# Learning a Binding Surface One Mutant at a Time

Target: Putative pre-16S rRNA nuclease, from Candidatus Woesebacteria (possibly one domain of it)

Target sequence: MTILCIDYGERKLGIAISRGFLAEPIAVLQNVSSSSVVEKLRGIVDREEVSEILVGLAEGTVADAQQRFGEDLQHAVNVPVKFVDETLSTKDAQAKAIEAGIPQKKRHEMEDAYAAAIILQNYLESQAGV

Binder starting sequence, the first template: QSKKMSLSEYMDGIDIDSESFHINLVFLTNYVEKSGNEEDIREAIAFLRKMFKKVDDEETREFLRELIKELEEEERKLEAKQ

The predicted pose of the binder on its target:
Amino acid sequence: MTILCIDYGERKLGIAISRGFLAEPIAVLQNVSSSSVVEKLRGIVDREEVSEILVGLAEGTVADAQQRFGEDLQHAVNVPVKFVDETLSTKDAQAKAIEAGIPQKKRHEMEDAYAAAIILQNYLESQAGV
Amino acid sequence: QSKKMSLSEYMDGIDIDSESFHINLVFLTNYVEKSGNEEDIREAIAFLRKMFKKVDDEETREFLRELIKELEEEERKLEAKQ
């Protein structure tokens, strides 16, 4: 079962994937246009045989853009697109640990992909609970 | 039938040669800290020390030292509650 997770932003998207129990950050895409981004994601879905897509929902005005993106993506793919809530307490703890542990030179280039991996990992752990 | 990942399966999934190595170590430490289980924390510390001996990169060694220090502090906090 392969799950793709997207941290959508107006400028960039972070992409993570899981084939099992550990999330892996795989890419950051520039958000040049909605149609260009959706087409690239269709390619990833087909190539990686993705079975489910998660889109993170932040709080505030960013959530509107993420929701519109998820709806557009759902029309373009044949797999379920689900929204996952980004709880601040969980995200804050993991973001702090990542800043302390990830080498600075990689952090700037892949930051959004790491954010997607955190969202995906929390989802995987929530599904594995009681 | 439970889908809960055991700590052993978590650690077996961490690949020292993967580009995901650092973030998977963060996932491991977060997992054991959330559990509040002293034995899980001790096992994770042992695993991190094993990884420390295998890596050549000084930046990664420093990262591992920081994670070990965090888990040792958490272990002490849990022992104090007994």

The structures and the binding outcomes below all come from a structure prediction model; none has been measured in an assay.

## 1. F to G at position 27, with E to S at position 66

Q: In the template, binder F27 sits on helix 2 and packs against the target's A23, A117, I118 and Q121. Binder E66, on helix 4, has no lasting contact with the target. Does changing F to G at position 27 and E to S at position 66 reduce the binder's affinity for the target?

A: Yes, the pair is predicted to reduce it greatly, so the starting design remains the template. The model can't place this mutant reliably, which means its new contacts can't be read. The likely reason is that glycine has no side chain to fill the space the phenylalanine ring occupied. E66 had little to lose, so suspicion falls on position 27, though the pair doesn't prove it.

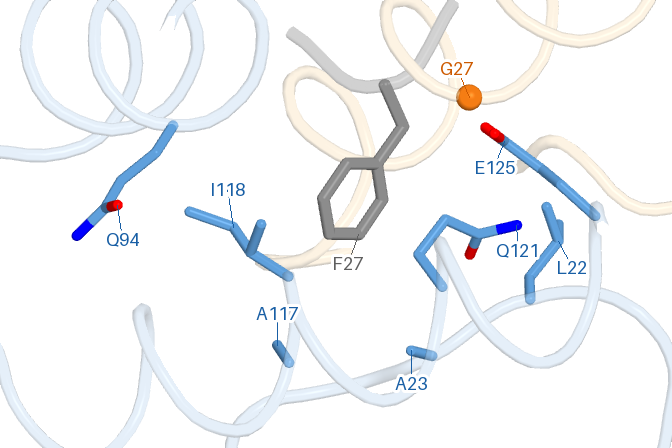
Close-up of F to G at position 27, with the old side chain in gray, the new one in orange and the target's residues, including A23, A117, I118 and Q121, in blue. Throughout, dashed lines are the polar contacts of just the one model drawn; some don't hold up in repeat predictions, and the text doesn't count them.

## 2. G to E at position 13

Q: Binder G13, on helix 1, makes only slight contact with the target's L22. How is binding affected by G to E at position 13?

A: It isn't, really: the predicted affinity is about the same, and the template doesn't change. Yet the contacts do. E13 now packs against the target's G20, F21 and L22, and its side chain hydrogen-bonds to the backbone of F21 and L22. Why these additions bring no predicted gain isn't clear from the contacts. A fuller contact list is not always a better binder.

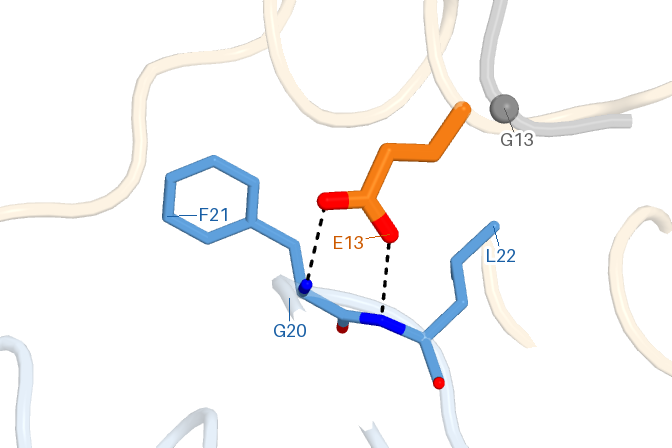
Close-up of G to E at position 13, with the target's G20, F21 and L22.

## 3. G to E at position 13, with E to F at position 59

Q: The template still has G13, which only grazes the target's L22, and E59, a helix 4 residue that packs against the target's P103. Does making G to E at position 13 together with E to F at position 59 improve binding, or is it a liability?

A: It improves binding, by a plain margin in the prediction, and this double mutant becomes the template. E13 makes the same contacts with G20, F21 and L22 as it does alone, including the hydrogen bonds to backbone. F59 reaches the target's G101, I102 and P103, and binder V26 now packs against the target's I98. A large hydrophobic ring may suit this loop better than a charged side chain, but the gain belongs to the pair, since position 59 isn't tested alone here.

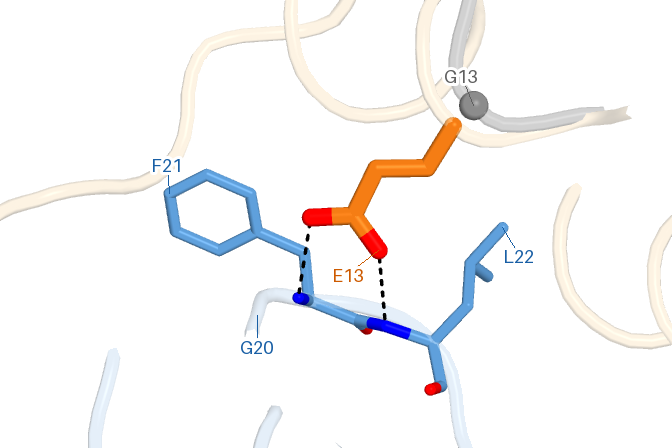
Close-up of G to E at position 13, with the target's G20, F21 and L22.

## 4. E to D at position 13, with I to L at position 14

Q: Binder E13 now packs against the target's G20, F21 and L22 and hydrogen-bonds to the backbone of F21 and L22. Its neighbor I14, in a loop, only brushes L22. True or false: relative to the template, E to D at position 13 with I to L at position 14 would favor binding to the target.

A: False; the pair is predicted to disfavor binding, plainly though not drastically, and the template stays. D13 keeps only its packing on L22, while L14 touches L22 as lightly as before. Farther away, binder I23 loses P25, F27 loses A23 and Y31 loses E125. Aspartate carries the same charge as glutamate on a shorter side chain, so reach is a plausible problem, but the two mutations aren't separated.

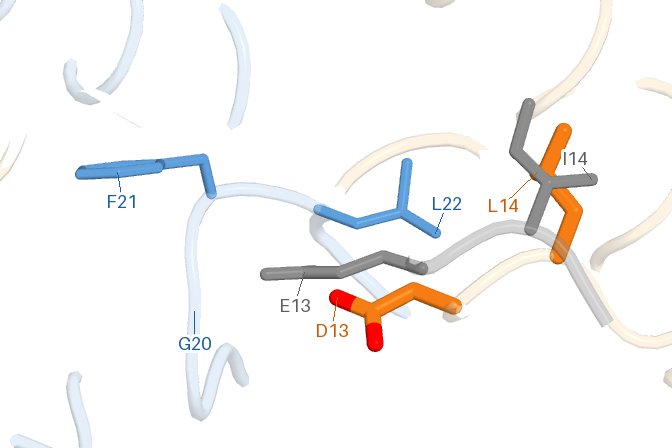
Close-up of E to D at position 13 and I to L at position 14, with the target's G20, F21 and L22.

## 5. K to L at position 4, with I to R at position 23

Q: Binder K4, in a loop near the start of the chain, has no lasting contact with the target. Binder I23, on helix 2, packs against the target's P25, I98 and Y114. Does K to L at position 4 with I to R at position 23 reduce the binder's affinity for the target?

A: Yes, the model predicts a large reduction, and the template is unchanged. No dependable placement emerges for either new side chain. Arginine brings a long, charged group to a spot where isoleucine was meeting mostly hydrophobic surface, which probably costs binding. That makes position 23 the likelier cause, but K to L at position 4 came along with it and can't be cleared.

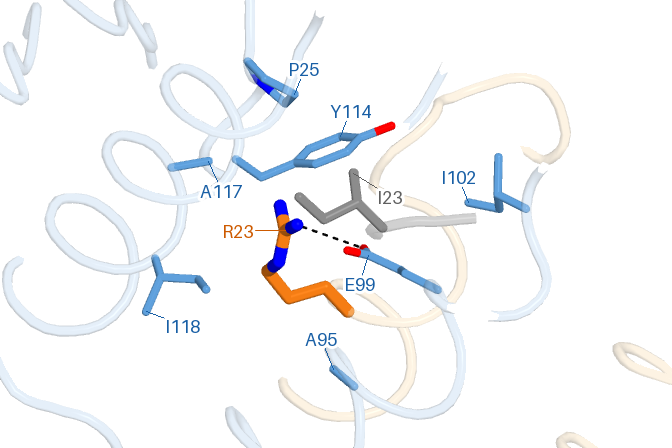
Close-up of I to R at position 23, with the target's P25, I102, Y114 and I118 among the residues drawn.

## 6. F to R at position 27

Q: Binder F27, in the middle of helix 2, packs against the target's L22, A23, A117, I118 and Q121 in the current template. How is binding affected by F to R at position 27?

A: Negatively, and by a large predicted margin; the template keeps its phenylalanine. The mutant has no reliable modelled position, so what R27 touches is unknown. This time the mutation stands alone, and the outcome can be assigned to it. The probable reason is charge: arginine is a poor match for a patch built largely from alanine, leucine and isoleucine.

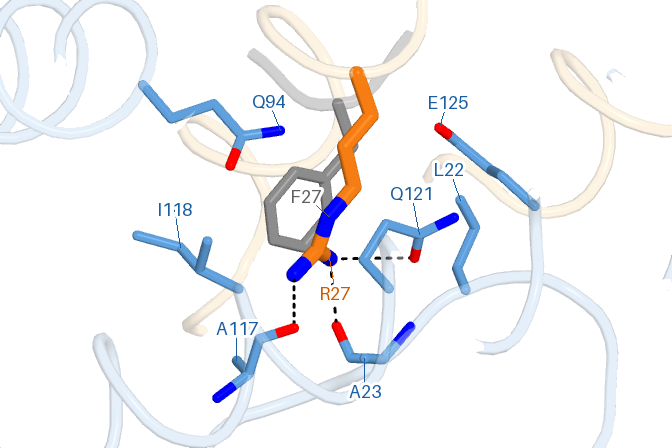
Close-up of F to R at position 27, with the target's L22, A23, A117, I118 and Q121 among the residues drawn.

## 7. Y to L at position 10, with F to N at position 27

Q: Binder Y10, on helix 1, packs against the target's L22 and hydrogen-bonds to Q121 and E125. Binder F27 packs against L22, A23, A117, I118 and Q121. Does Y to L at position 10 with F to N at position 27 improve binding, or is it a liability?

A: It's a liability, and a large one by prediction, so the template stands. Neither new side chain is placed with confidence. Asparagine is smaller than phenylalanine and polar, which probably suits the hydrophobic patch badly. Still, both residues changed at once, and this mutant alone can't say what the leucine at position 10 contributes.

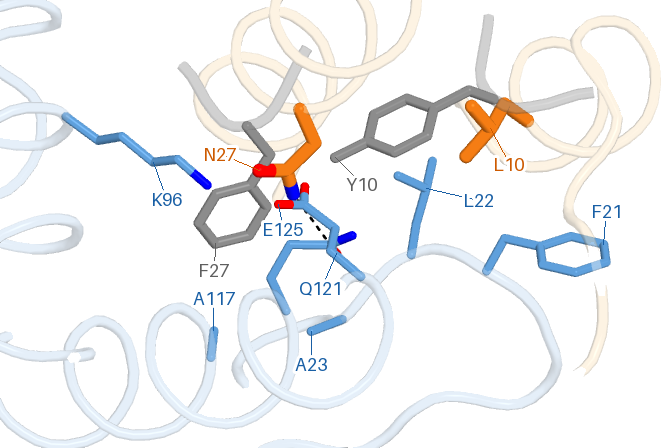
Close-up of F to N at position 27 and Y to L at position 10, with the target's L22, A23, A117, Q121 and E125 among the residues drawn.

## 8. E to Y at position 13, with F to S at position 27

Q: Binder E13 covers the target's G20, F21 and L22 and hydrogen-bonds to the backbone of the last two. Binder F27 packs against L22, A23, A117, I118 and Q121. True or false: relative to the template, E to Y at position 13 with F to S at position 27 would favor binding to the target.

A: False; it would strongly disfavor binding, according to the prediction. The template carries on with E13 and F27. The new contacts can't be trusted enough to describe. Serine is small and polar, so it probably can't replace the phenylalanine's hydrophobic contact, but the tyrosine at position 13 may share the blame.

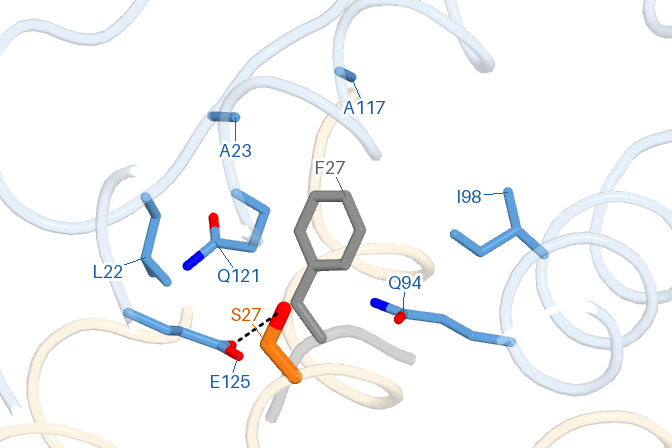
Close-up of F to S at position 27, with the target's L22, A23, A117 and Q121 among the residues drawn.

## 9. Y to L at position 10

Q: Here position 10 is changed by itself. Binder Y10 packs against the target's L22 and hydrogen-bonds to Q121 and E125. Does Y to L at position 10 reduce the binder's affinity for the target?

A: No, it is predicted to raise it plainly, and the L10 mutant becomes the template. L10 still packs against L22 but gives up both hydrogen bonds. Meanwhile binder M5 gains contact with the target's E125. Leucine is hydrophobic and may simply be a good partner for L22, though the contacts don't fully explain why losing two hydrogen bonds should help.

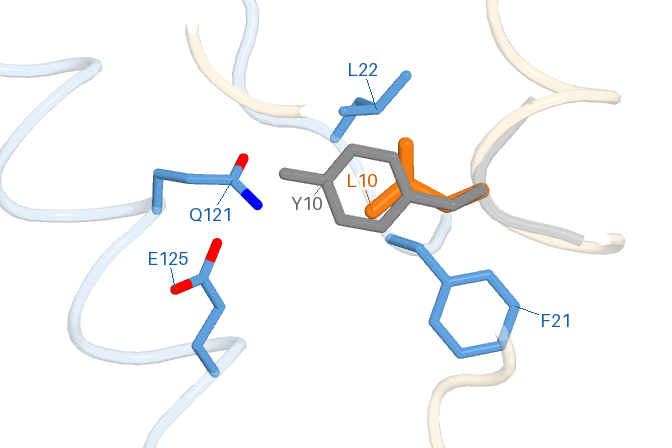
Close-up of Y to L at position 10, with the target's F21, L22, Q121 and E125.

## 10. E to W at position 9, with Y to G at position 31

Q: Binder E9, on helix 1, packs against the target's F21. Binder Y31, on helix 2, packs against the target's E125. How is binding affected by E to W at position 9 with Y to G at position 31?

A: Negatively, with a large predicted loss, and the template is kept. The model offers no dependable contacts for W9 or G31. Tryptophan is much bulkier than glutamate, while glycine removes the tyrosine side chain altogether; either change could plausibly hurt, and nothing here tells them apart.

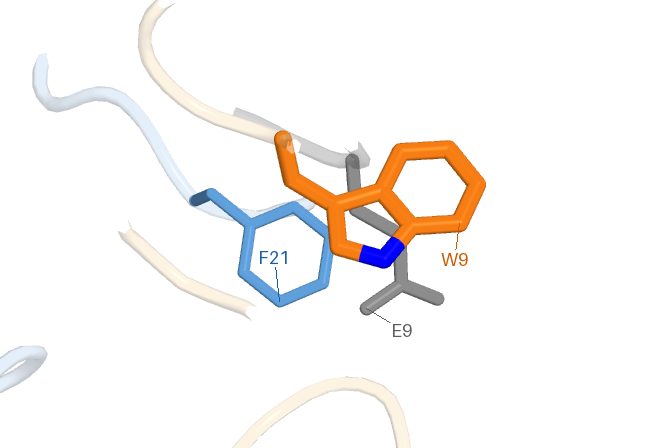
Close-up of E to W at position 9, with the target's F21.

## 11. K to P at position 4, with E to S at position 9

Q: Binder K4, in the loop before helix 1, now grazes the target's F21. Binder E9 packs against that same F21. Does K to P at position 4 with E to S at position 9 improve binding, or is it a liability?

A: It improves binding, plainly so in the prediction, and the double mutant is the new template. P4 still only grazes F21 and S9 still packs against it. The additions come from neighbors: binder M5 reaches the target's A128, and L10 adds F21 to its contacts. Removing two charged side chains near the aromatic F21 may help, but the credit can't be divided between the two positions.

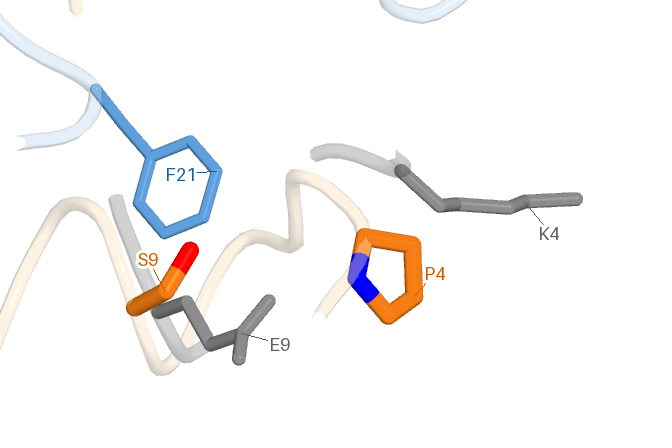
Close-up of E to S at position 9 and K to P at position 4, with the target's F21.

## 12. M to H at position 5, with F to Y at position 27

Q: Binder M5, a loop residue, packs against the target's F21, L124, E125 and A128. Binder F27 packs against L22, A23, A117, I118 and Q121. True or false: relative to the template, M to H at position 5 with F to Y at position 27 would favor binding to the target.

A: False; it would disfavor binding by a large predicted margin, and the template doesn't move. Neither replacement has a reliable modelled position. Tyrosine is nearly phenylalanine with a hydroxyl added, so that polar group may be unwelcome at position 27. Histidine also swaps a flexible hydrophobic side chain for a more polar one, and the two effects remain tangled.

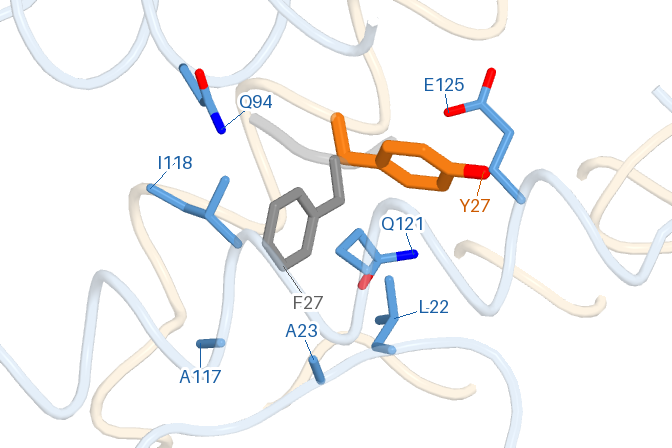
Close-up of F to Y at position 27, with the target's L22, A23, A117, I118 and Q121 among the residues drawn.

## 13. H to Q at position 22, with F to S at position 27

Q: Binder H22, on helix 2, packs against the target's G101. Binder F27 covers L22, A23, A117, I118 and Q121. Does H to Q at position 22 with F to S at position 27 reduce the binder's affinity for the target?

A: Yes, a large reduction is predicted, and the template is retained. This time the new contacts are readable. Q22 still packs against G101, but S27 holds on to Q121 alone, and binder N24 loses its hydrogen bond to the backbone of the target's A23. Serine is probably too small to cover what phenylalanine covered. The unchanged contact at position 22 points the same way, without settling it.

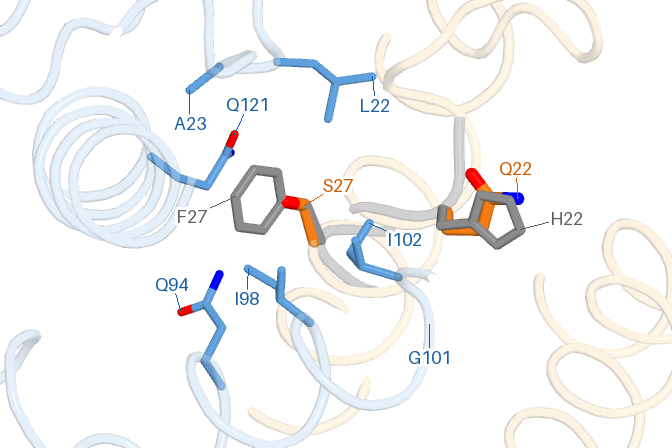
Close-up of F to S at position 27 and H to Q at position 22, with the target's L22, A23, G101 and Q121 among the residues drawn.

## 14. E to H at position 13

Q: Binder E13 packs against the target's G20, F21 and L22, with side-chain hydrogen bonds to the backbone of F21 and L22. How is binding affected by E to H at position 13?

A: Negatively, and the predicted drop is large; E13 stays in the template. H13 makes only faint contact with F21 and L22, and the hydrogen bonds are gone. Other binder residues lose ground too: M5 leaves A128, S20 leaves E24, and N24 drops its hydrogen bond to the backbone of A23. Histidine lacks glutamate's negatively charged group, which probably matters for those lost hydrogen bonds.

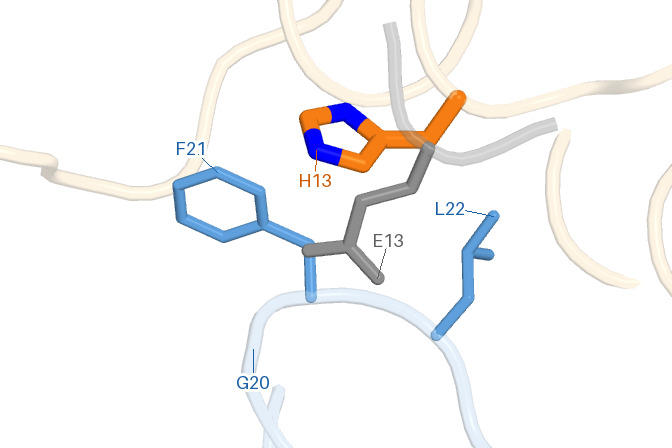
Close-up of E to H at position 13, with the target's G20, F21 and L22.

## 15. F to T at position 27

Q: Binder F27 still packs against the target's L22, A23, A117, I118 and Q121. Does F to T at position 27, made alone, improve binding, or is it a liability?

A: It's a liability, again a large one by prediction, so the template keeps F27. T27 touches F21, L22 and Q121 but no longer A23, A117 or I118, and the binder as a whole shifts on the target. In the new position E19 hydrogen-bonds to Y114, S20 to the backbone of A23, and H22 packs against A97. K3 loses F21, and M5 loses L124 and E125. Threonine is probably too small to hold the original arrangement, and the new contacts don't make up for it.

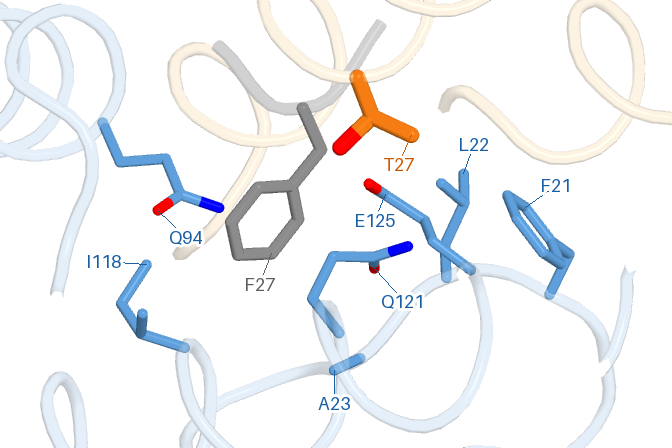
Close-up of F to T at position 27, with the target's F21, L22, A23, I118 and Q121 among the residues drawn.

## 16. E to D at position 13, with F to R at position 63

Q: Binder E13 makes its usual contacts with the target's G20, F21 and L22, including hydrogen bonds to two backbone positions. Binder F63, on helix 4, packs against the target's G101. True or false: relative to the template, E to D at position 13 with F to R at position 63 would favor binding to the target.

A: False; it would disfavor binding, plainly but not severely in the prediction. The template remains as it was. D13 packs against L22 and keeps a hydrogen bond to the backbone of F21 only. R63 packs against A100 as well as G101, so it loses no contact. The shorter aspartate is a reasonable suspect, yet the arginine can't be ruled out.

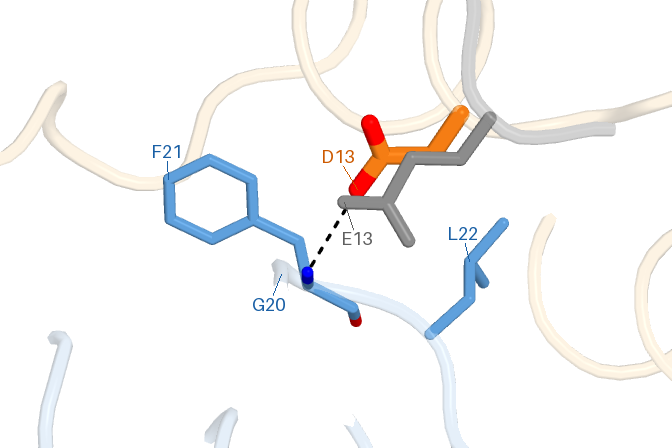
Close-up of E to D at position 13, with the target's G20, F21 and L22.

## 17. F to Y at position 27, with Y to M at position 31

Q: Binder F27 packs against the target's L22, A23, A117, I118 and Q121. Binder Y31, farther along helix 2, now packs against the target's V130. Does F to Y at position 27 with Y to M at position 31 reduce the binder's affinity for the target?

A: Yes, by a large amount in the prediction, and the template holds. The model isn't sure enough of this mutant to show its contacts. As before, the hydroxyl that tyrosine adds may sit badly against a hydrophobic patch. But tyrosine at position 27 has yet to be tried without a companion, so its own effect stays uncertain.

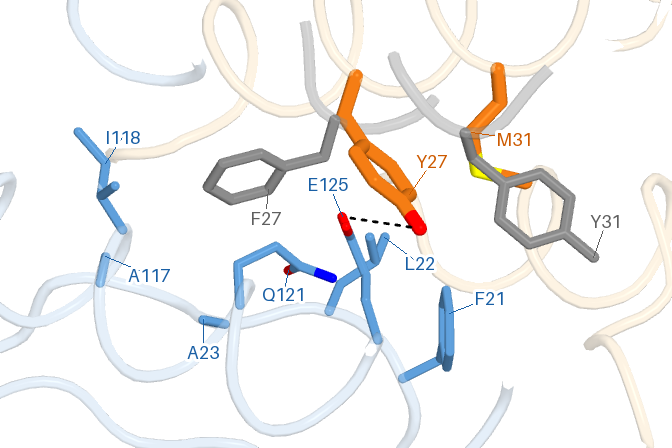
Close-up of F to Y at position 27 and Y to M at position 31, with the target's L22, A23, A117, I118 and Q121 among the residues drawn.

## 18. S to T at position 6, with N to K at position 24

Q: Binder S6, in the loop before helix 1, has no lasting contact with the target. Binder N24, on helix 2, packs against the target's L22 and hydrogen-bonds to the backbone of A23. How is binding affected by S to T at position 6 with N to K at position 24?

A: Positively: the prediction is plainly better, and this double mutant becomes the template. T6 still has no lasting contact. K24 keeps L22, gives up the hydrogen bond to A23, and forms a salt bridge with the target's E24, which binder S20 now hydrogen-bonds to as well. Opposite charges attract, so the lysine is the likelier source of the gain, although the pair was never split.

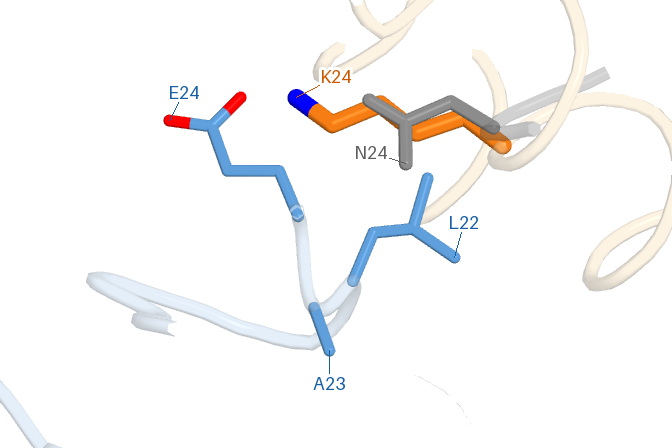
Close-up of N to K at position 24, with the target's L22, A23 and E24.

## 19. F to D at position 59

Q: Binder F59, on helix 4, packs against the target's G101 and I102. Does F to D at position 59 improve binding, or is it a liability?

A: Neither; it's neutral in the prediction, and the template keeps F59. D59 has no lasting contact with the target, yet the predicted affinity hardly changes. The phenylalanine's contacts therefore seem to add little in this template, whatever part they played when the residue arrived alongside E13.

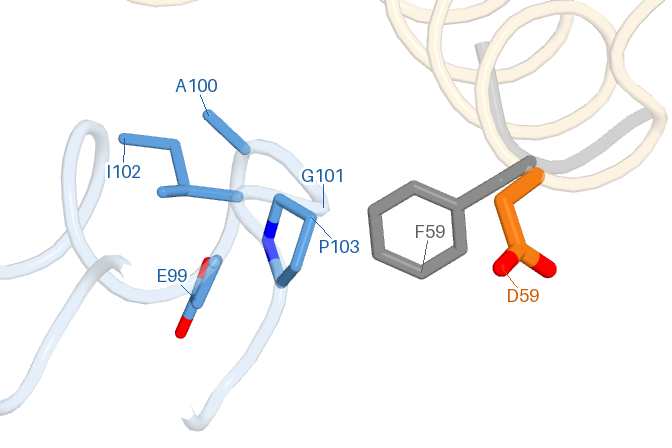
Close-up of F to D at position 59, with the target's E99, A100, G101, I102 and P103.

## The overall best design

The best design is the template that comes out of mutant 18. Relative to the start it carries P4, T6, S9, L10, E13, K24 and F59, and its predicted binding is far better.

Best binder sequence: QSKPMTLSSLMDEIDIDSESFHIKLVFLTNYVEKSGNEEDIREAIAFLRKMFKKVDDEFTREFLRELIKELEEEERKLEAKQ

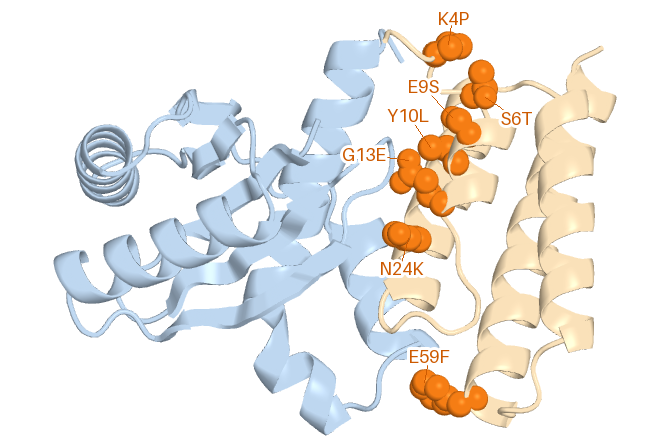
The whole final complex, with the target in pale blue, the binder in pale orange, and the side chains that differ from the start shown as orange spheres.

## What this target wants from a binder

The predictions favor, above all, a phenylalanine at position 27, facing the target's A23, A117, I118 and Q121. Every replacement tried there comes with a large predicted loss. Arginine and threonine fail on their own; glycine, asparagine, serine and tyrosine fail only in company, so their verdicts are less certain. Avoid charge and small side chains here, and be wary of even an added hydroxyl. Position 23, which meets P25, A97 and Y114, probably also wants a hydrophobic residue, though its one test was paired.

Around the target's F21 and L22, the predictions favor leucine over tyrosine at position 10, and that test is clean. Glutamate at position 13 is clearly favored over histidine and seems better than aspartate, but it showed no advantage over glycine in the starting design. Serine at position 9 arrived with proline at position 4, so only the pair has support. Methionine at position 5 spans F21, L124, E125 and A128, and looks worth keeping.

Charge is best placed opposite charge. Lysine at position 24 meets the target's E24, K34 meets E125, and E70 meets K96. Only the first of these was tested, and it came with threonine at position 6.

The loop around G101 and I102 looks more forgiving: at position 59, phenylalanine and aspartate are predicted to do equally well in the late template. Spend effort first on the hydrophobic center, then on matched charges at its rim, and don't judge a mutation by the number of contacts it adds.